The target is a nucleotidyltransferase from unclassified Eubacteriales.

Target sequence: MRVEIIIGGGVESMADGVIELIVTIVEDYAREIRKRENEVAGIYLYGSYAKGVSSSDSDIDVAIVIDRKEVDVFDEQLKYMRYRRKIDTRIEPHIFIKDELSSDIFWGSIKNQLIKIA

Starting antibody Fv, numbered sequentially along each chain: VH: QVQLVQSGAEVKKPGSSVKVSCKASGGSISNSYISWVRQAPGQGLEWMGGIIPIRGTANYAQKFQGRVTITADESTSTAYMELSSLRSEDTAVYYCARDNSEGRFWYIRGLAGLDIWGQGTTVTVSS VL: QSALTQPASVSASPGQSITISCTGTSSDIGDYGSVSWYQQHPGKAPKLLIFDGFLLGSGVSHRFSGSKSGNTASLTISGLQAEDEADYYCSSLTRTRTIVFGTGTKVTVL

This is the structural model for those sequences.
């Protein structure tokens, strides 16, 4: 989908309204994370919403960068899935380890589309 | 690959104005945040302001408010910075630079990593 | 708006590590500030090294790393090489979408 930018009330205003709502949802998620976790280096929105090509069925892709060396990514994924339950079940957390970012191929594919949440 | 090419060097008298251009090639900057940064001889980098061309809205460092005007022309993929009431201390190299975030959403929560820089434009203000 | 504070110069021998500090106010850096680091060789435009405190720019050597704590950000250059001799600047994107640069640090490789 191509979003045309029209100031004031057109297609871009509607796309801006959607992304602003999504950012608010992810901010609530980030607050929930920060209550329980103190080794999170960054929380970012990426994916279809960050790129402006989302639909109503799109996941809300959230990158979570952990500043800890001994991380079981599977267990962390499950934990962060539990944190979304009070917020929005469309949230799809993806766990990254800070010290492994430079060698992570998936991180490389998303790092230029990030929207900073926390 | 986007490249930013700036207009040539200028020599100006105090009290005059200068307008520096920054033309993109190899891609569009319409959705990019374009910053203007200057550097006086032997001194550090100083942010002046920036613009997202498609939005047309510029913001400015307080120091330059009232003297700087930043604009863009989407049809030519060119951003402009005009500095008025020039003084000798405005002698500097003036750079344009693109933010590494996709510009459509920069104004919400983008990251300010200026990843592509123009070659710089030397402006000399002398009496 | 004051520039972010950096040491004026740092020097070390090849192979050593150095760390450059960047300190501002809570409104300039704090929790909100998105800190970037730039390398500038003489006569050249700056080159992005680090953005958002710790994220490596495209094509940048892993010898460069960044961190942020409170109102201070740090750039570390490990395995110092001759080509690392340059000026280094931090910047912060404040929550009001203004950019503040640091005072700059000249790195000398002995």
């Amino acid at each position: 989908m191509r979003v045309e930018i029209i100031i004031g009330g057109g297609v871009e205003s509607m796309a801006d309204g959607v992304i602003e709502l999504i950012v608010t949802i992810v901010e609530d998620y980030a607050r929930e994370i920060r209550k329980r976790e103190n080794e999170v280096a960054g929380i970012y929105l990426y994916g279809s919403y960050a790129k402006g090509v989302s639909s109503s069925d799109s996941d809300i892709d959230v990158a979570i960068v952990i500043d800890r060396k001994e991380v079981d990514v599977f267990d962390e994924q499950l934990k962060y899935m539990r944190y979304r339950r009070k917020i929005d079940t469309r949230i799809e957390p993806h766990i990254f380890i800070k010290d492994e970012l430079s060698s992570d191929i998936f991180w490389g594919s998303i790092k230029n589309q990030l929207i900073k949440i926390a | 690959q986007v490249q930013l090419v700036q207009s040539g060097a200028e020599v100006k008298k105090p009290g005059s104005s200068v307008k520096v251009s920054c033309k993109a090639s190899g891609g569009s900057i319409s959705n990019s945040y374009i910053s203007w940064v200057r550097q006086a001889p032997g001194q550090g980098l100083e942010w002046m302001g920036g613009i997202i061309p498609i939005r047309g809205t510029a913001n400015y460092a307080q120091k330059f408010q009232g003297r700087v005007t930043i604009t863009a022309d989407e049809s030519t993929s060119t951003a402009y910075m005009e500095l008025s009431s020039l003084r000798s201390e405005d002698t500097a190299v003036y750079y344009c630079a693109r933010d590494n975030s996709e510009g459509r959403f920069w104004y919400i929560r983008g990251l300010a990593g200026l990843d592509i820089w123009g070659q710089g434009t030397t402006v000399t203000v002398s009496s | 708006q004051s520039a972010l504070t950096q040491p004026a110069s740092v020097s070390a021998s090849p192979g050593q590590s150095i760390t450059i500090s960047c300190t501002g106010t809570s409104s300039d850096i704090g929790d909100y500030g998105s800190v970037s680091w730039y390398q500038q060789h003489p006569g050249k435009a700056p080159k992005l090294l680090i953005f958002d405190g710790f994220l490596l720019g495209s094509g940048v050597s892993h010898r460069f790393s960044g961190s942020k704590s409170g109102n201070t950000a740090s750039l570390t250059i490990s395995g110092l090489q001759a080509e690392d001799e340059a000026d280094y600047y931090c910047s912060s994107l404040t929550r009001t979408r203004t950019i503040v640069f640091g005072t700059g640090t000249k790195v000398t490789v002995l």

All structures and binding outcomes here are computed predictions, not experimental measurements.

Variant light Phe54→Glu, modelled against the target, shows a large loss in affinity. In the starting design, this CDR-L2 ring lies against target Ala41, Val65, Lys98 and Leu101. The variant cannot be placed reliably on the target, but a carboxylate probably suits such a greasy patch poorly. The starting sequence remains the working design.

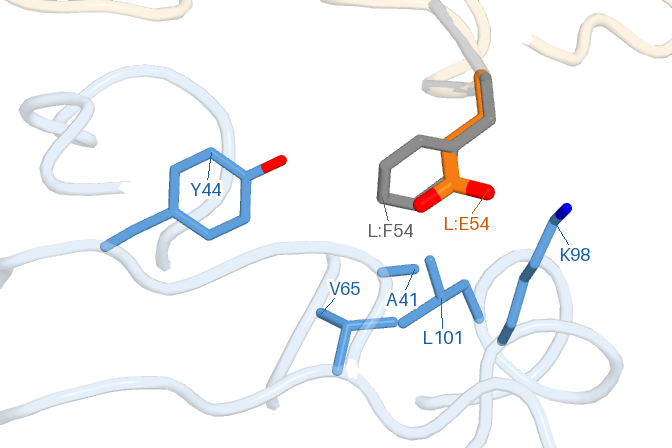
Light Phe54→Glu laid onto the earlier pose, with the old side chain gray, the new one orange, and target Ala41, Val65, Lys98 and Leu101 blue. The close-ups each come from a single predicted structure, whose polar contacts are dashed; only those that persist from model to model count as bonds in the text.

In the heavy Leu111→Ala variant, predicted recognition of the target is about equal to that of the working design. This CDR-H3 leucine touches target Leu114 and Lys116, while alanine touches target Tyr44 and Lys116. The extra bulk seems dispensable, but removing it brings no advantage, so leucine stays.

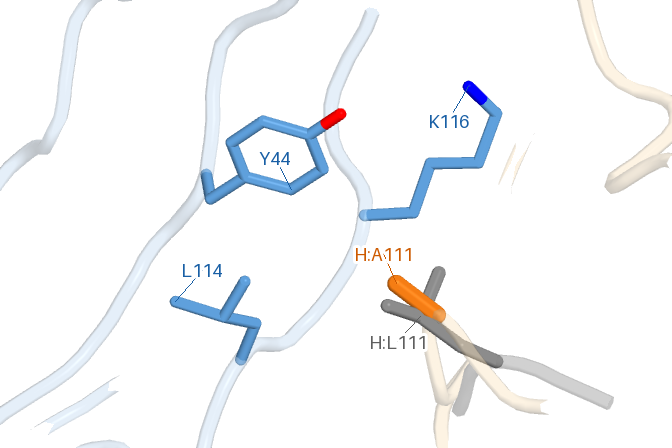
Heavy Leu111→Ala beside target Tyr44, Leu114 and Lys116.

The binder carrying heavy Ser101→Asn/Phe105→Tyr is predicted to outperform the working design. Serine only grazes target Asn112 and Leu114, whereas asparagine hydrogen-bonds to the latter's backbone. Tyrosine keeps phenylalanine's packing against target Ile19, Ala50, Gly52 and Ile115 and adds a hydroxyl. Either mutation could be responsible, and both are carried forward.

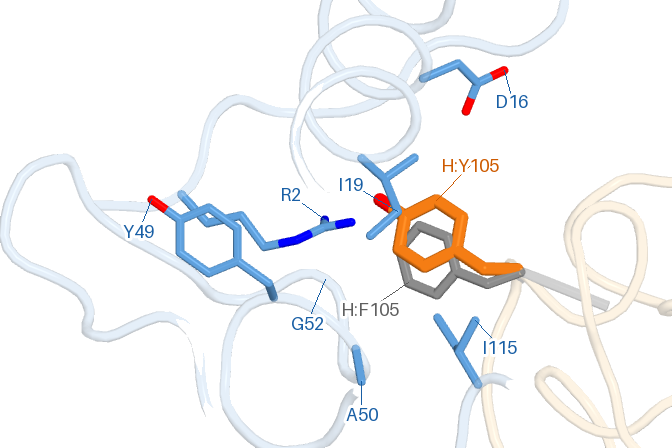
Heavy Phe105→Tyr among target Asp16, Ile19, Ala50, Gly52 and Ile115.

Variant heavy Arg109→Tyr gives a predicted loss in affinity. Arginine forms a salt bridge with target Glu27, lies along target Ile115 and Lys116, and pairs with the latter backbone to backbone. Tyrosine offers only packing, against target Val23 and Ile115. Neighbouring contacts rearrange, and new ones near the target's N-terminus apparently cannot replace the lost polar anchoring. Arginine is kept.

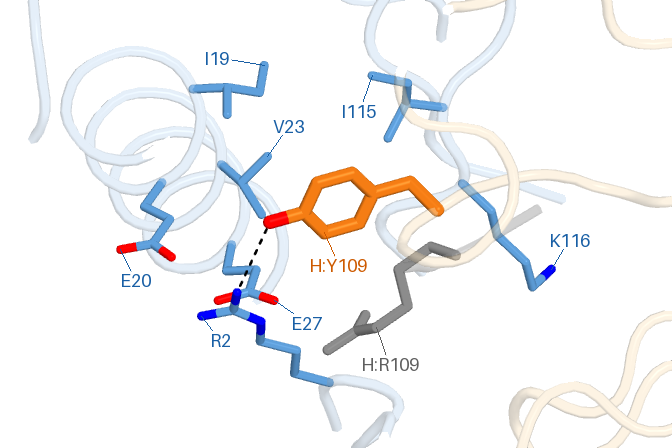
Heavy Arg109→Tyr with target Val23, Glu27, Ile115 and Lys116.

In the heavy Arg55→Lys variant, computed recognition is essentially unchanged. This CDR-H2 arginine has no persistent partner in the working design, while lysine forms salt bridges with target Glu12 and Asp16. Such pairs may barely repay the cost of shedding water, and the mutation is not adopted.

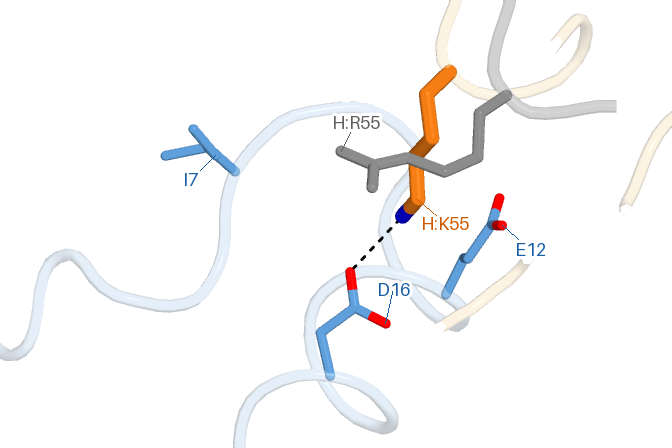
Heavy Arg55→Lys near target Ile7, Glu12 and Asp16.

With heavy Asn101→Lys, the binder is predicted to underperform the working design. Both residues hydrogen-bond to the backbone of target Leu114, so the contacts do not explain the drop. Lysine's length or positive charge may be the cost, and asparagine stays.

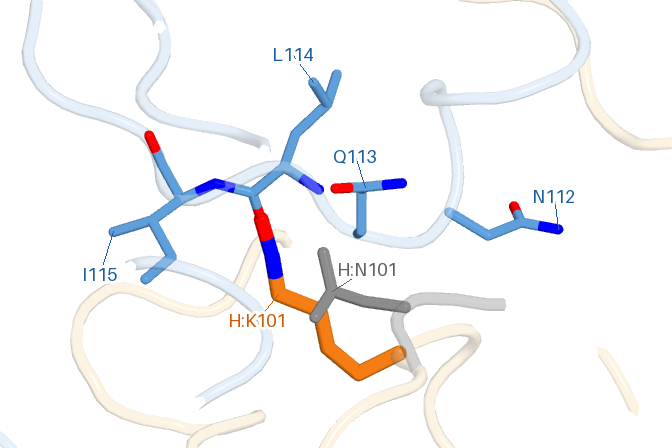
Heavy Asn101→Lys alongside target Asn112, Gln113, Leu114 and Ile115.

Variant light Leu56→Pro brings a predicted gain in affinity. Leucine merely brushes target Lys111, whereas proline settles against target Leu101 and Ser102. Elsewhere, heavy Arg55 gains a salt bridge to target Glu12, and light His62 loses its hydrogen bond to target Ser102. Proline plausibly helps by fitting against this helix and stiffening CDR-L2, and it joins the working design.

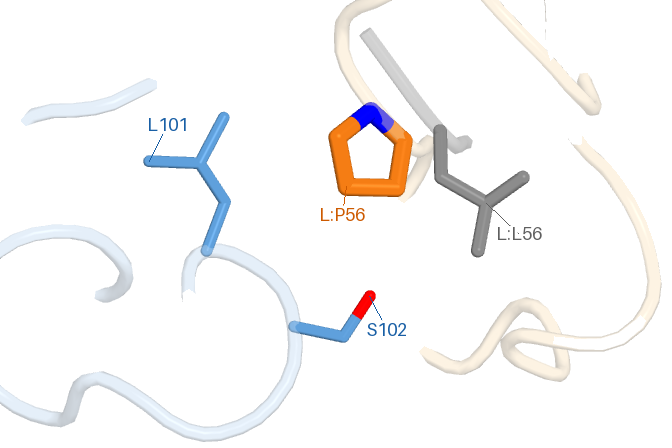
Light Leu56→Pro with target Leu101 and Ser102.

In the heavy Glu102→Ile variant, predicted recognition is on a par with the working design. A backbone hydrogen bond to target Asn112 gives way to packing against target Lys51 and Gln113, while heavy Tyr107 loses its hydrogen bond to target Asp16. The changes seem to cancel, and glutamate is retained.

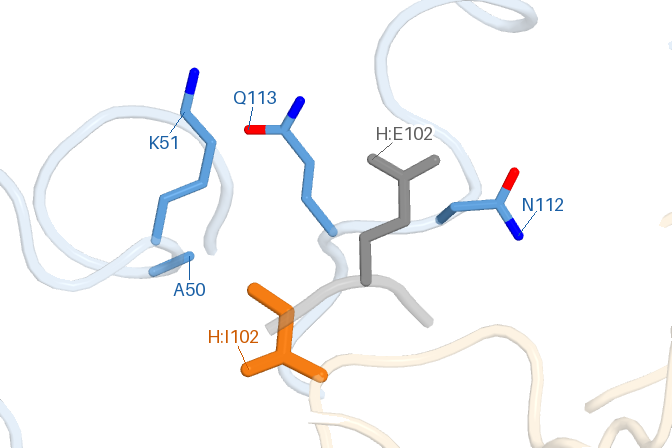
Heavy Glu102→Ile, with the old binder laid onto the new pose, near target Lys51, Asn112 and Gln113.

The binder carrying light Asp52→Asn/Leu55→Ile is predicted to fall far short of the working design. Asparagine hydrogen-bonds to target Tyr44 and Lys116 but lacks aspartate's salt bridge to that lysine, which now also has the positive light Lys68 nearby. Isoleucine keeps leucine's contact with target Trp107 but loses target Tyr44. The missing charge is a reasonable suspect, though this pair cannot separate the two effects. Neither mutation is kept.

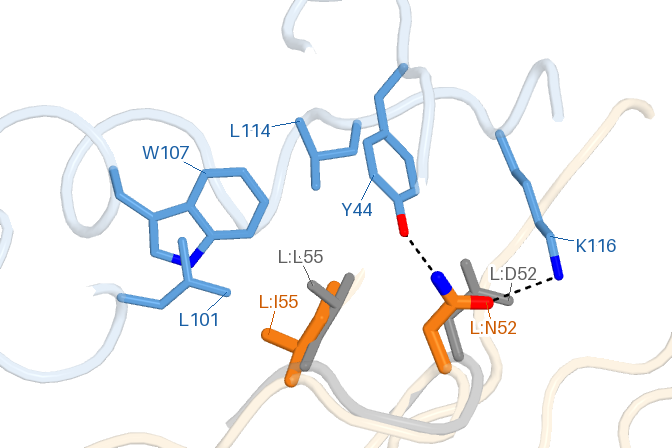
Light Asp52→Asn/Leu55→Ile with target Tyr44, Trp107 and Lys116.

Variant heavy Ile54→Arg/Asn101→Asp shows no real change in computed affinity. Heavy position 54 makes no lasting contact with either side chain. Aspartate gives up the hydrogen bond to the backbone of target Leu114 and only skims that loop, while heavy Glu102 gains packing against target Asn112. That hydrogen bond therefore looks inessential, and the working design stands.

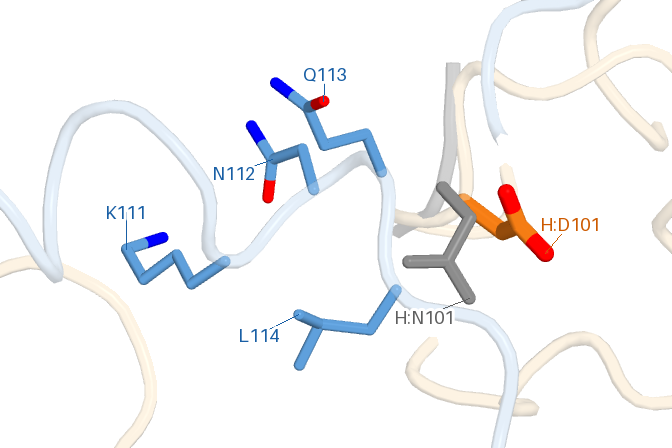
Heavy Asn101→Asp beside target Asn112, Gln113 and Leu114.

In the light Pro56→Ile variant, predicted recognition is poorer than in the working design. Isoleucine loses proline's hold on target Leu101 and Ser102. Its neighbours suffer too, with light Leu55 leaving target Tyr44 and light Ser58 losing a hydrogen bond to target Lys111. This suggests that loop shape matters more here than hydrophobicity, and proline stays.

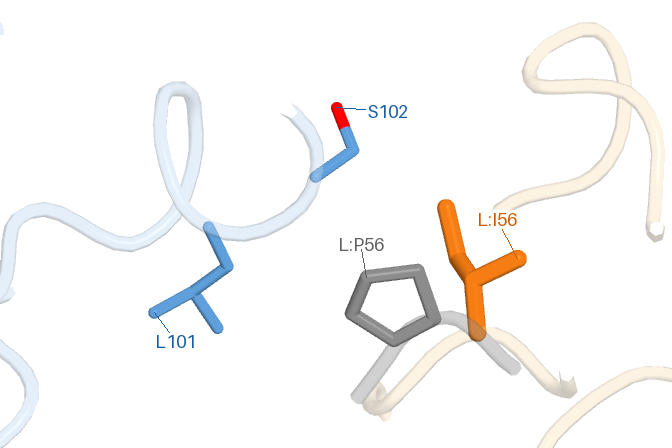
Light Pro56→Ile with target Leu101 and Ser102.

With light Phe54→Leu, the binder is expected to bind less well than the working design. The ring spans target Ala41, Tyr44, Val65 and Lys98, but leucine reaches only the alanine and lysine, and the binder shifts on the target. A smaller hydrophobe apparently cannot cover this patch, so phenylalanine remains.

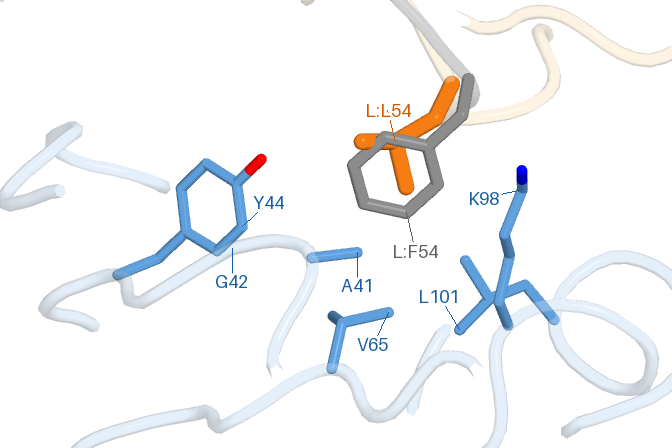
Light Phe54→Leu among target Ala41, Tyr44, Val65 and Lys98.

Variant heavy Ile108→Tyr, modelled against the target, gains affinity. Isoleucine rests on target Ile19, whereas tyrosine lies against target Val23, one helical turn along. Heavy Glu102 also gains packing against target Asn112, although heavy Arg55 and Tyr107 lose their polar links to target Asp16. The broad ring may suit this helix face well enough to outweigh those losses, and it is carried forward.

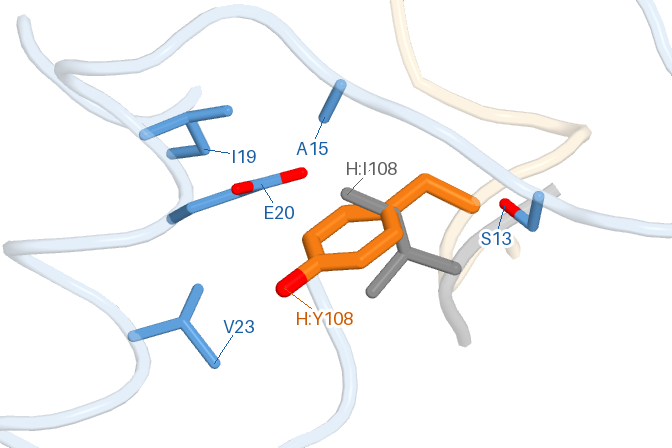
Heavy Ile108→Tyr near target Ile19, Glu20 and Val23.

In the light Ser58→Phe variant, computed recognition is weaker. Serine hydrogen-bonds to target Lys111, which phenylalanine hardly reaches, and across the interface heavy Tyr108 loses target Val23. A small hydroxyl seems a better partner for that lysine than a bulky ring, so serine is kept.

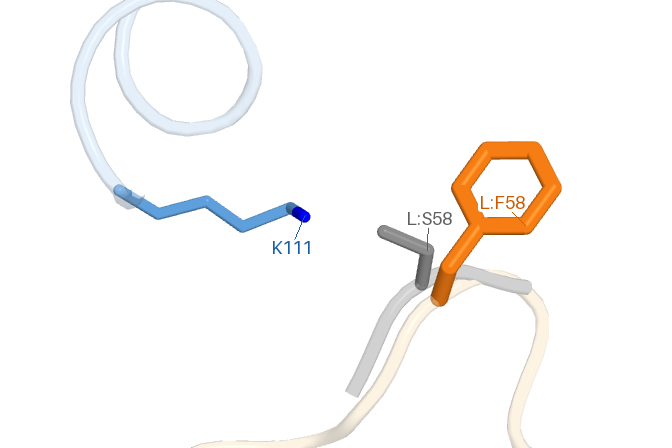
Light Ser58→Phe beside target Lys111.

The binder carrying heavy Tyr105→Lys is predicted to underperform the working design by a wide margin. Tyrosine nestles among target Ile19, Ala50, Gly52 and Ile115 and hydrogen-bonds to target Asp16, while lysine touches only target Gln113. The pose moves, and heavy Tyr108 and Arg109 lose contacts as well. The ring probably seats this whole stretch of CDR-H3, and it stays.

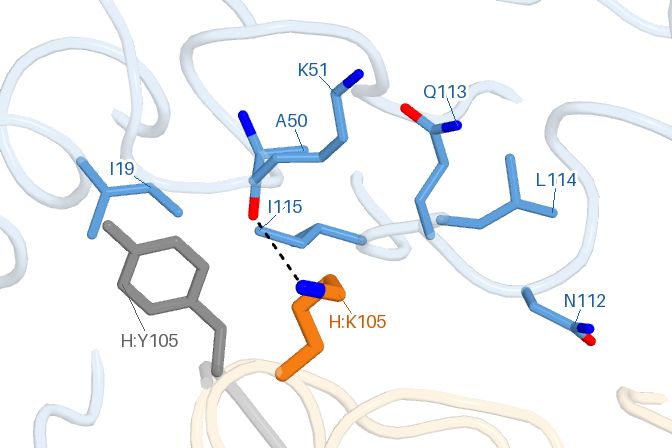
Heavy Tyr105→Lys with target Ile19, Ala50, Gln113 and Ile115.

Variant light Asp52→Asn, on its own, gives a large predicted loss in affinity. The amide hydrogen-bonds to target Tyr44 and Lys116, but the salt bridge and packing with that lysine are gone. Since the two side chains are nearly the same shape, charge is the likely cause, and it could also account for the earlier light Asp52→Asn/Leu55→Ile result. Aspartate is retained.

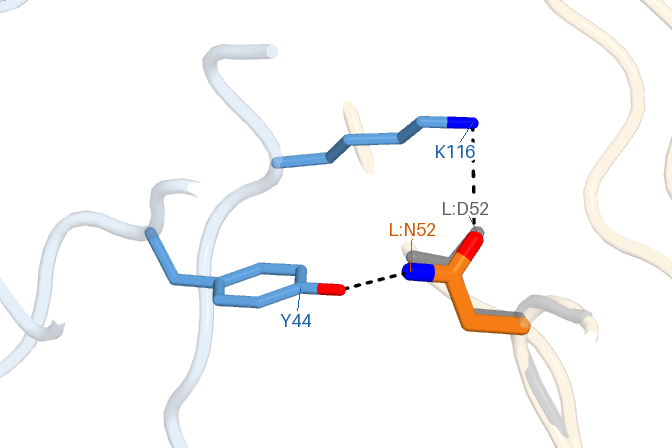
Light Asp52→Asn with target Tyr44 and Lys116.

In the light Leu55→Arg/Arg97→Tyr variant, predicted recognition is far poorer than in the working design. Light Leu55 normally sits against target Tyr44 and Trp107, while light Arg97, in CDR-L3, has no stable contact. The variant yields no trustworthy pose. Forcing a charge against the two aromatics may be the trouble, but neither mutation is isolated, and both are dropped.

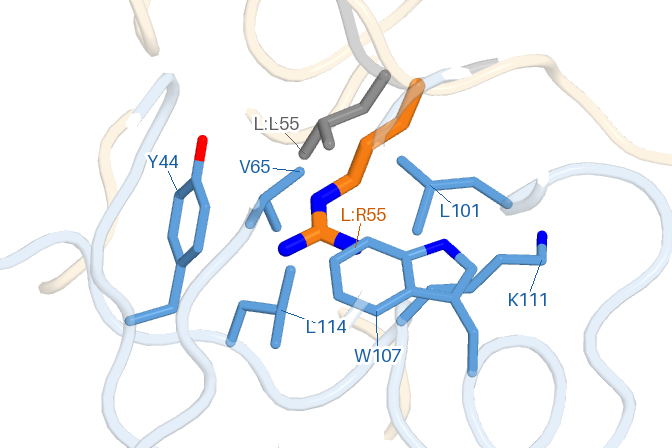
Light Leu55→Arg laid onto the earlier pose, near target Tyr44, Leu101 and Trp107.

The best design carries heavy Ser101→Asn/Phe105→Tyr/Ile108→Tyr and light Leu56→Pro. Its interface is modelled with confidence, and it is predicted to bind far better than the starting design.

Final sequence: VH: QVQLVQSGAEVKKPGSSVKVSCKASGGSISNSYISWVRQAPGQGLEWMGGIIPIRGTANYAQKFQGRVTITADESTSTAYMELSSLRSEDTAVYYCARDNNEGRYWYYRGLAGLDIWGQGTTVTVSS VL: QSALTQPASVSASPGQSITISCTGTSSDIGDYGSVSWYQQHPGKAPKLLIFDGFLPGSGVSHRFSGSKSGNTASLTISGLQAEDEADYYCSSLTRTRTIVFGTGTKVTVL

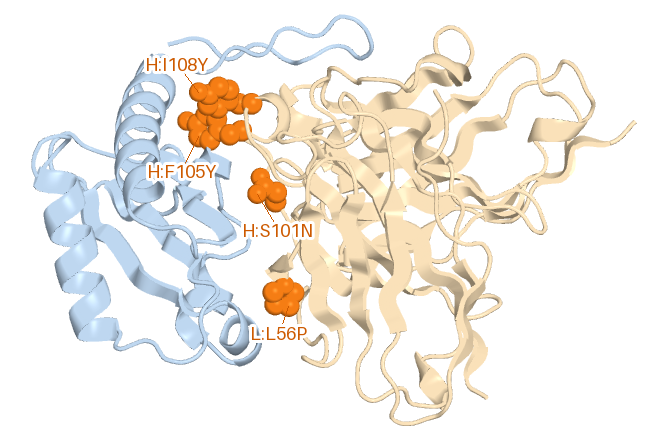
The final complex, with the target pale blue, the binder pale orange and the mutated side chains as orange spheres.

The predictions favor a binder that holds this target through CDR-H3 and CDR-L2. On the heavy chain, they favor an aromatic ring at 105 against target Ile19 and Ile115, tyrosine at 108 on target Val23, and arginine at 109 paired with target Glu27. On the light chain, they favor a negative charge at 52 for target Lys116, phenylalanine at 54 across the patch around target Val65, proline at 56 against target Leu101 and Ser102, and a small hydrogen-bonding residue at 58 for target Lys111. Light Leu55 also looks worth keeping against target Tyr44 and Trp107, though it is only ever mutated alongside another residue.

Heavy positions 54, 55, 102 and 111 tolerate the substitutions tried, with no predicted benefit. The changes to avoid are placing a charge in either aromatic seat, removing the salt bridges to target Lys116 or Glu27, shrinking light Phe54, replacing light Pro56, adding a bulky ring at light 58, and putting lysine at heavy 101.